# A Nanobody Interface with an AraC Family Regulator

The target was an AraC family transcriptional regulator from Fluviispira.

Target sequence: MNVIEMKTPKFLVGIETRTQNSLEIKGEGKIPALWNQFFNFFKIDKKISSDIYAIYSNYESDENGQYDYFIGYEIANPDKYLNGDSYVVKQIEVGTYSVISPINKISENVAYSTWQKIWRMNAKQLGGERLFHTDFEVYTNDKKNGQQSLVNIYLSLKK

Starting nanobody sequence: QVQLVQSGGGLVQAGGSLRLSCAASVRISPSFILGWYRQAPGKQRELVADILGNGTTNYADSGKGRFTISRDNAKNTVYLQMNRLKPEDTAVYYCHAGGYGLSPLDAWGQGTQVTVSS

All structures and binding outcomes described here were predicted by computation, and none was measured in an experiment.

## The CDR2 and CDR3 contacts

The first candidate changed binder asparagine 58 to isoleucine and serine 103 to asparagine (numbered sequentially along the chain), and predicted binding was stronger. In CDR2, Ile58 exchanged a contact with target Lys143 for Asn141 and Leu150, while in CDR3, Asn103 reached target Pro32. Either mutation could have helped, and both were retained in the parent, the best design so far.

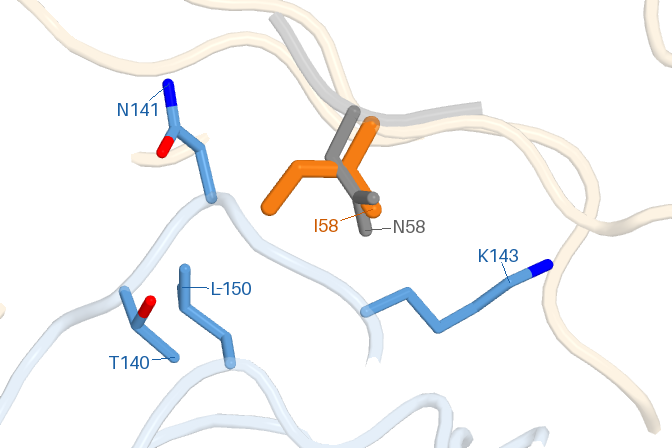
Asparagine 58 to isoleucine near target Asn141, Lys143 and Leu150, with the old side chain gray, the new one orange and target residues blue. Throughout, dashed lines are the polar contacts of just the one model drawn; a bond that most other predictions lack is treated as absent in the text.

Mutating binder aspartate 50 to glutamate and glycine 101 to histidine made predicted binding far weaker. Glu50 lost the aspartate's hydrogen bond to target Asn109. His101 formed hydrogen bonds with target Asn21, Tyr56 and Tyr67, but the glycine's backbone bond to target Tyr139 disappeared. A ring may have been costly to accommodate where there had been no side chain.

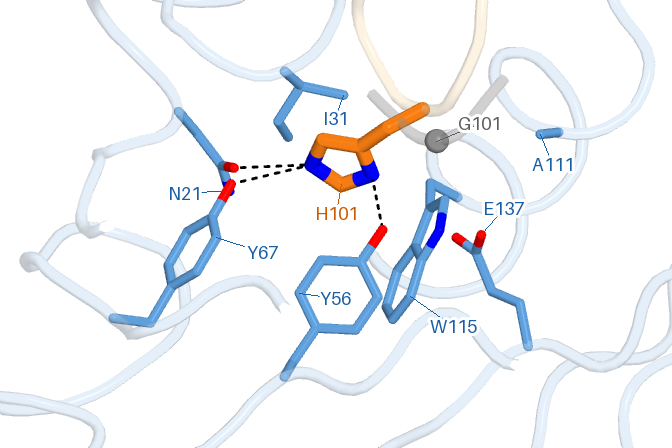
Glycine 101 to histidine among target Asn21, Ile31, Tyr56, Tyr67 and Trp115.

With proline 104 to phenylalanine alone, the nanobody was much less likely to bind, by the model. Pro104 had rested against target Tyr112, whereas the mutant could not be placed reliably. The loop may have needed proline's compactness or rigidity.

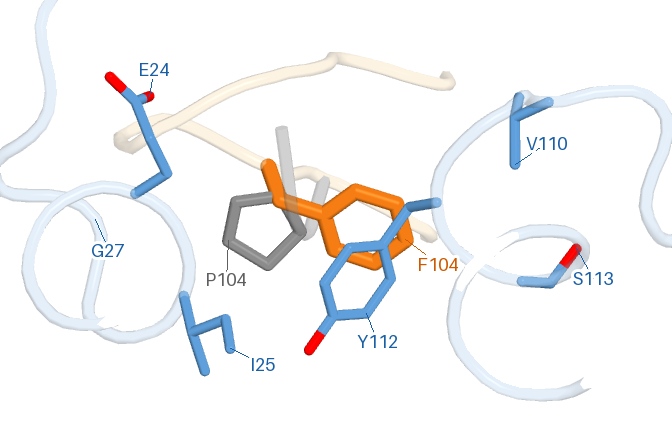
Proline 104 to phenylalanine, overlaid on the parent's pose beside target Glu24, Ile25 and Tyr112.

Changing binder asparagine 54 to aspartate left predicted binding about the same. Both similarly sized side chains lay against target Phe39, suggesting that a negative charge was tolerated here. The parent was kept.

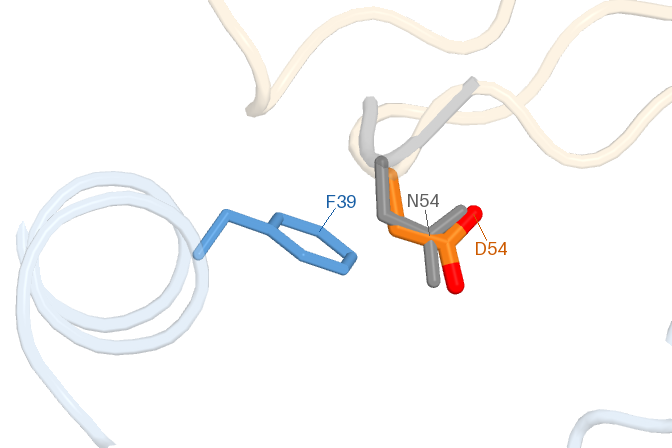
Asparagine 54 to aspartate beside target Phe39.

Binder glycine 98 to arginine, together with proline 104 to serine, greatly weakened predicted binding. Gly98 had only grazed target Val110, while Arg98 met target Asn109, and Ser104 preserved the contact with target Tyr112. These contacts did not explain the decline, although replacing both glycine and proline could have altered the loop's preferred shape.

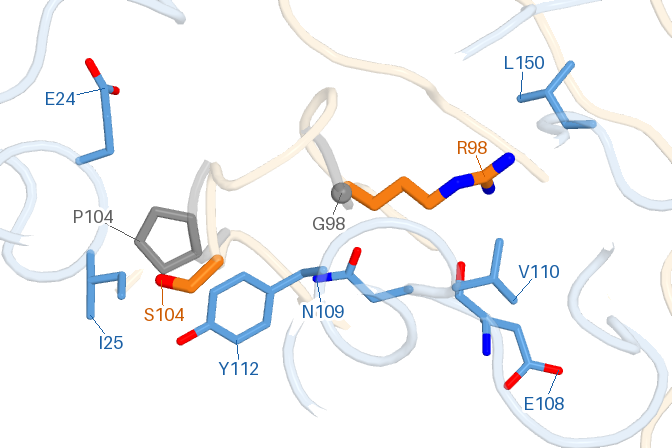
Proline 104 to serine and glycine 98 to arginine near target Asn109, Val110 and Tyr112.

## The aromatic patch and target Leu150

The next candidate combined binder asparagine 54 to serine with tyrosine 100 to alanine, and its predicted binding was far weaker. Ser54 still touched target Phe39. Tyr100 had spanned target Trp35, Phe39 and Tyr139, but alanine reached only Trp35, making lost aromatic packing the likelier cause.

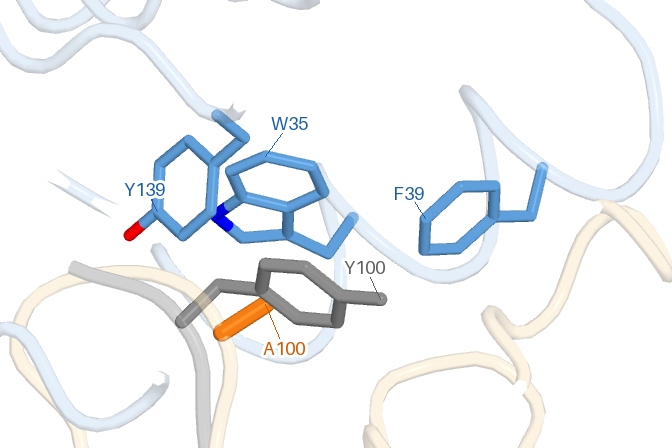
Tyrosine 100 to alanine against target Trp35, Phe39 and Tyr139.

Glycine 98 to leucine with tyrosine 100 to phenylalanine left the nanobody much less likely to bind, by the model. Phe100 kept the tyrosine's aromatic partners, and Leu98 settled against target Asn109. The penalty could have come from the missing hydroxyl or from added bulk at position 98, a feature shared with the arginine candidate.

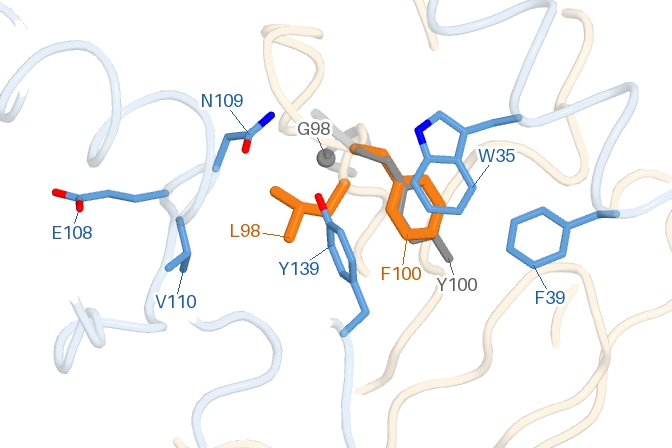
Tyrosine 100 to phenylalanine and glycine 98 to leucine near target Trp35, Phe39, Asn109 and Tyr139.

Shortening binder leucine 52 to alanine made no appreciable difference to predicted binding and was not carried forward. Both this position and binder Ile33 lost contact with target Leu150, which suggested that this hydrophobic packing contributed little.

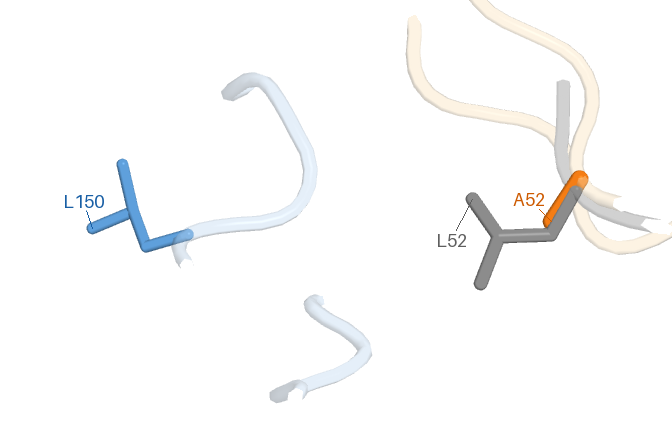
Leucine 52 to alanine beside target Leu150.

Binder leucine 52 to phenylalanine, paired with tyrosine 59 to proline, gave weaker predicted binding. Phe52 lost target Leu150, as alanine had without penalty, and position 59 had no consistent target contact before or after. The cost may instead have arisen within the nanobody, from the larger ring or proline's constraint on the backbone.

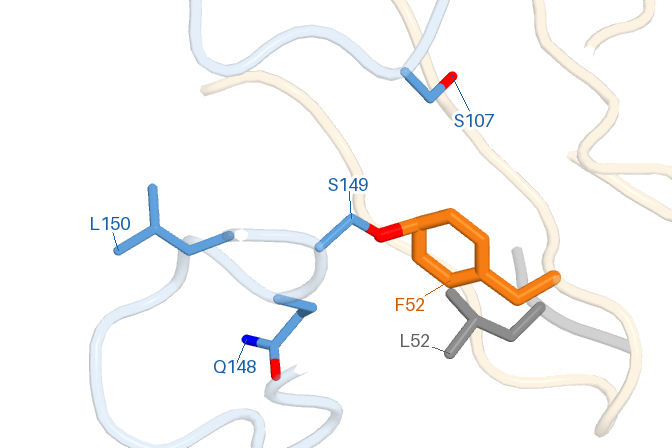
Leucine 52 to phenylalanine near target Gln148, Ser149 and Leu150.

After binder leucine 52 to valine and tyrosine 100 to glycine, predicted binding was much weaker. No dependable pose emerged, so the new contacts were unknown. Since position 52 had tolerated alanine, removal of the tyrosine from the target's aromatic patch was the more plausible explanation.

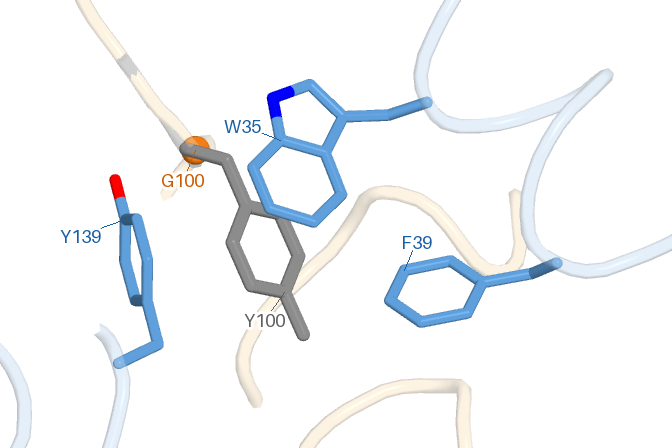
Tyrosine 100 to glycine with target Trp35, Phe39 and Tyr139.

## The pocket around CDR3 and its flanks

The single mutation of binder leucine 102 to valine strengthened predicted binding. Val102 kept leucine's contacts with target Tyr56, Trp115 and Trp119, added Asn21 and Tyr112, and formed a backbone hydrogen bond to Tyr56. The shorter, beta-branched side chain apparently let the loop sit more favorably in this aromatic pocket, even though binder Gly101 lost its backbone bond to target Tyr112. This candidate became the parent.

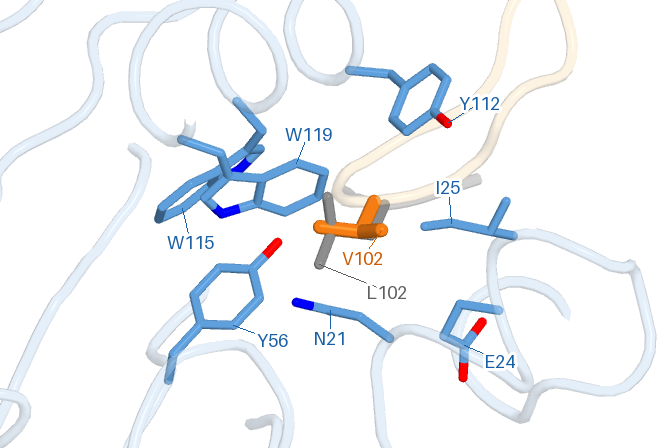
Leucine 102 to valine among target Asn21, Tyr56, Tyr112, Trp115 and Trp119.

A candidate carrying binder isoleucine 58 to tryptophan and asparagine 103 to leucine was far less likely to bind, by the model. Position 58 shifted from target Asn141 to Lys143, and Leu103 pressed against target Ile31 and Pro32, where asparagine had made only glancing contact. Meanwhile, binder Ser29 and Ser31 lost their hydrogen bonds to target Asn36, so the added hydrophobic bulk may have disturbed the fit elsewhere.

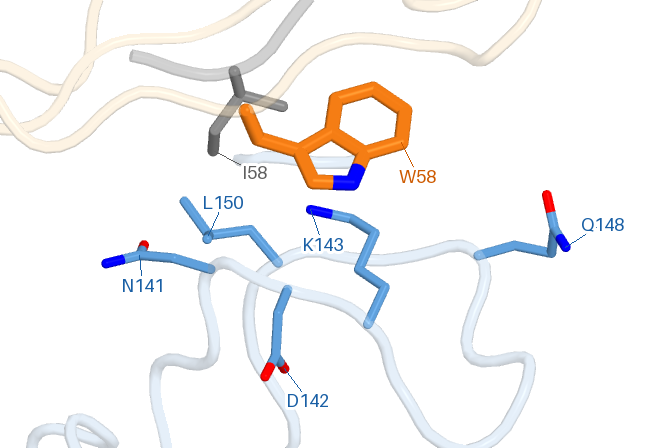
Isoleucine 58 to tryptophan near target Asn141, Lys143 and Leu150.

Changing binder proline 30 to asparagine while reverting valine 102 to leucine weakened predicted binding. Asn30 stayed against target Phe39 and formed hydrogen bonds with Asn36 and Asn40. Leu102, however, gave up target Asn21, Tyr112 and the backbone bond to Tyr56. Given the earlier direct comparison of leucine and valine, the reversion probably contributed.

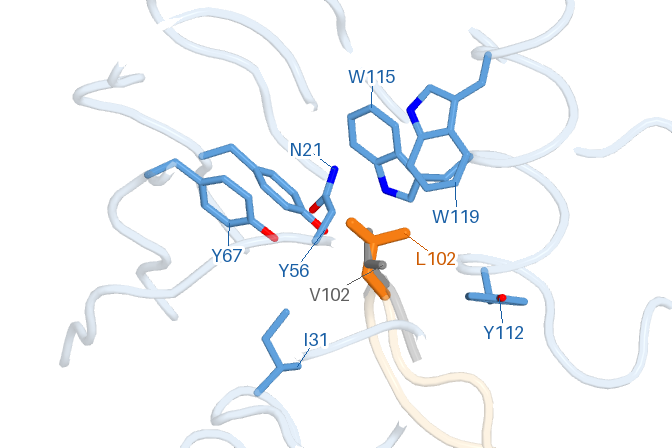
Valine 102 to leucine among target Asn21, Tyr56, Tyr112, Trp115 and Trp119.

Binder aspartate 50 to tyrosine plus tyrosine 100 to isoleucine produced far weaker predicted binding. Position 50 moved from brushing target Asn109 to lying against Leu150. Ile100 still touched the aromatic patch, but binder Val102 lost target Asn21 and its bond to Tyr56. A branched aliphatic group may have substituted poorly for a flat ring, although Tyr50 could also have been responsible.

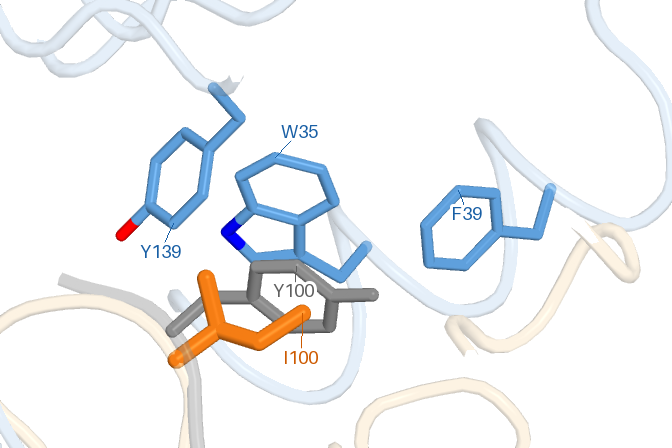
Tyrosine 100 to isoleucine against target Trp35, Phe39 and Tyr139.

## CDR1 and the neighboring loops

Serine 29 to aspartate and proline 30 to glycine made the nanobody more likely to bind, by the model. Asp29 lay against target Asn36 in place of serine's hydrogen bond, while Gly30 traded proline's packing against target Asn36 and Phe39 for a backbone bond to Asn36. Glycine's flexibility and free amide may have suited this polar part of the helix, but neither mutation was tested alone. Both entered the parent.

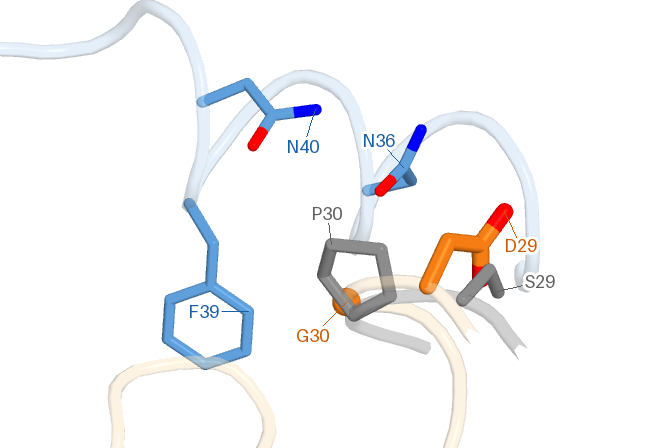
Proline 30 to glycine and serine 29 to aspartate beside target Asn36, Phe39 and Asn40.

With binder isoleucine 58 to leucine and valine 102 to isoleucine, predicted binding was essentially unchanged, and the parent stood. Leu58 still met target Asn141, and Ile102 reproduced valine's contacts, including the backbone bond to target Tyr56. Because isoleucine shares leucine's size but valine's beta branch, shape appeared to matter more than size at position 102.

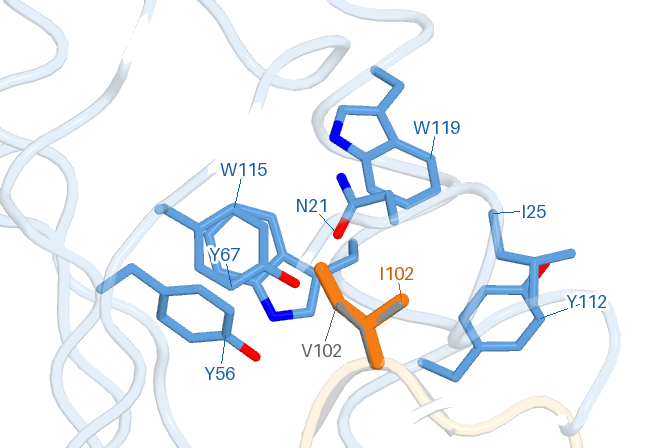
Valine 102 to isoleucine among target Asn21, Tyr56, Tyr112, Trp115 and Trp119.

Mutating binder serine 31 to asparagine and asparagine 54 to arginine led to weaker predicted binding. Asn31 remained against target Pro32, whereas Arg54 left target Phe39 to form a hydrogen bond with Asn40. That bond, made by a long, flexible side chain, may not have repaid the lost packing, though the two mutations were not separated.

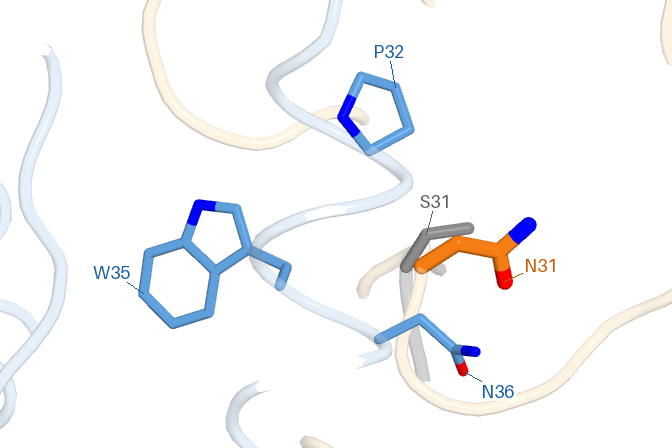
Serine 31 to asparagine near target Pro32, Trp35 and Asn36.

## The interface as a whole

The best design carried serine 29 to aspartate, proline 30 to glycine, asparagine 58 to isoleucine, leucine 102 to valine and serine 103 to asparagine. Its predicted binding was far stronger than that of the starting nanobody, and its interface was modelled with confidence.

Final sequence: QVQLVQSGGGLVQAGGSLRLSCAASVRIDGSFILGWYRQAPGKQRELVADILGNGTTIYADSGKGRFTISRDNAKNTVYLQMNRLKPEDTAVYYCHAGGYGVNPLDAWGQGTQVTVSS

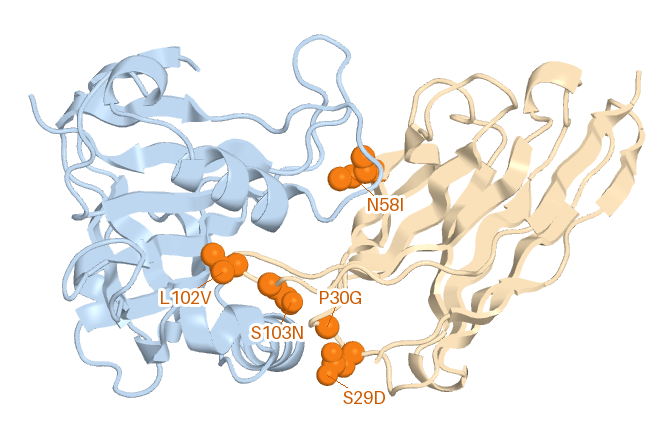
The final complex, with the target pale blue, the binder pale orange and side chains that differ from the start as orange spheres.

The predictions favored a binder anchored by CDR3. Its Tyr100 covered target Trp35, Phe39 and Tyr139, and a beta-branched valine or isoleucine at 102 occupied the pocket of target Tyr56, Tyr112, Trp115 and Trp119, framed by binder Gly98, Gly101 and Pro104. Around this core, they favored binder Asp29 and Gly30 together against target Asn36, and binder Asn103 together with isoleucine or leucine at 58, the latter position facing target Asn141. A short polar residue at binder position 54 suited target Phe39, while packing from position 52 appeared dispensable.

The predictions argued directly against phenylalanine at binder position 104 and leucine at 102. On the less certain evidence of paired mutations, they also argued against replacing binder Tyr100 or Asp50, enlarging Gly98 or Gly101, and placing large side chains at 54 or 58, even where these made new contacts.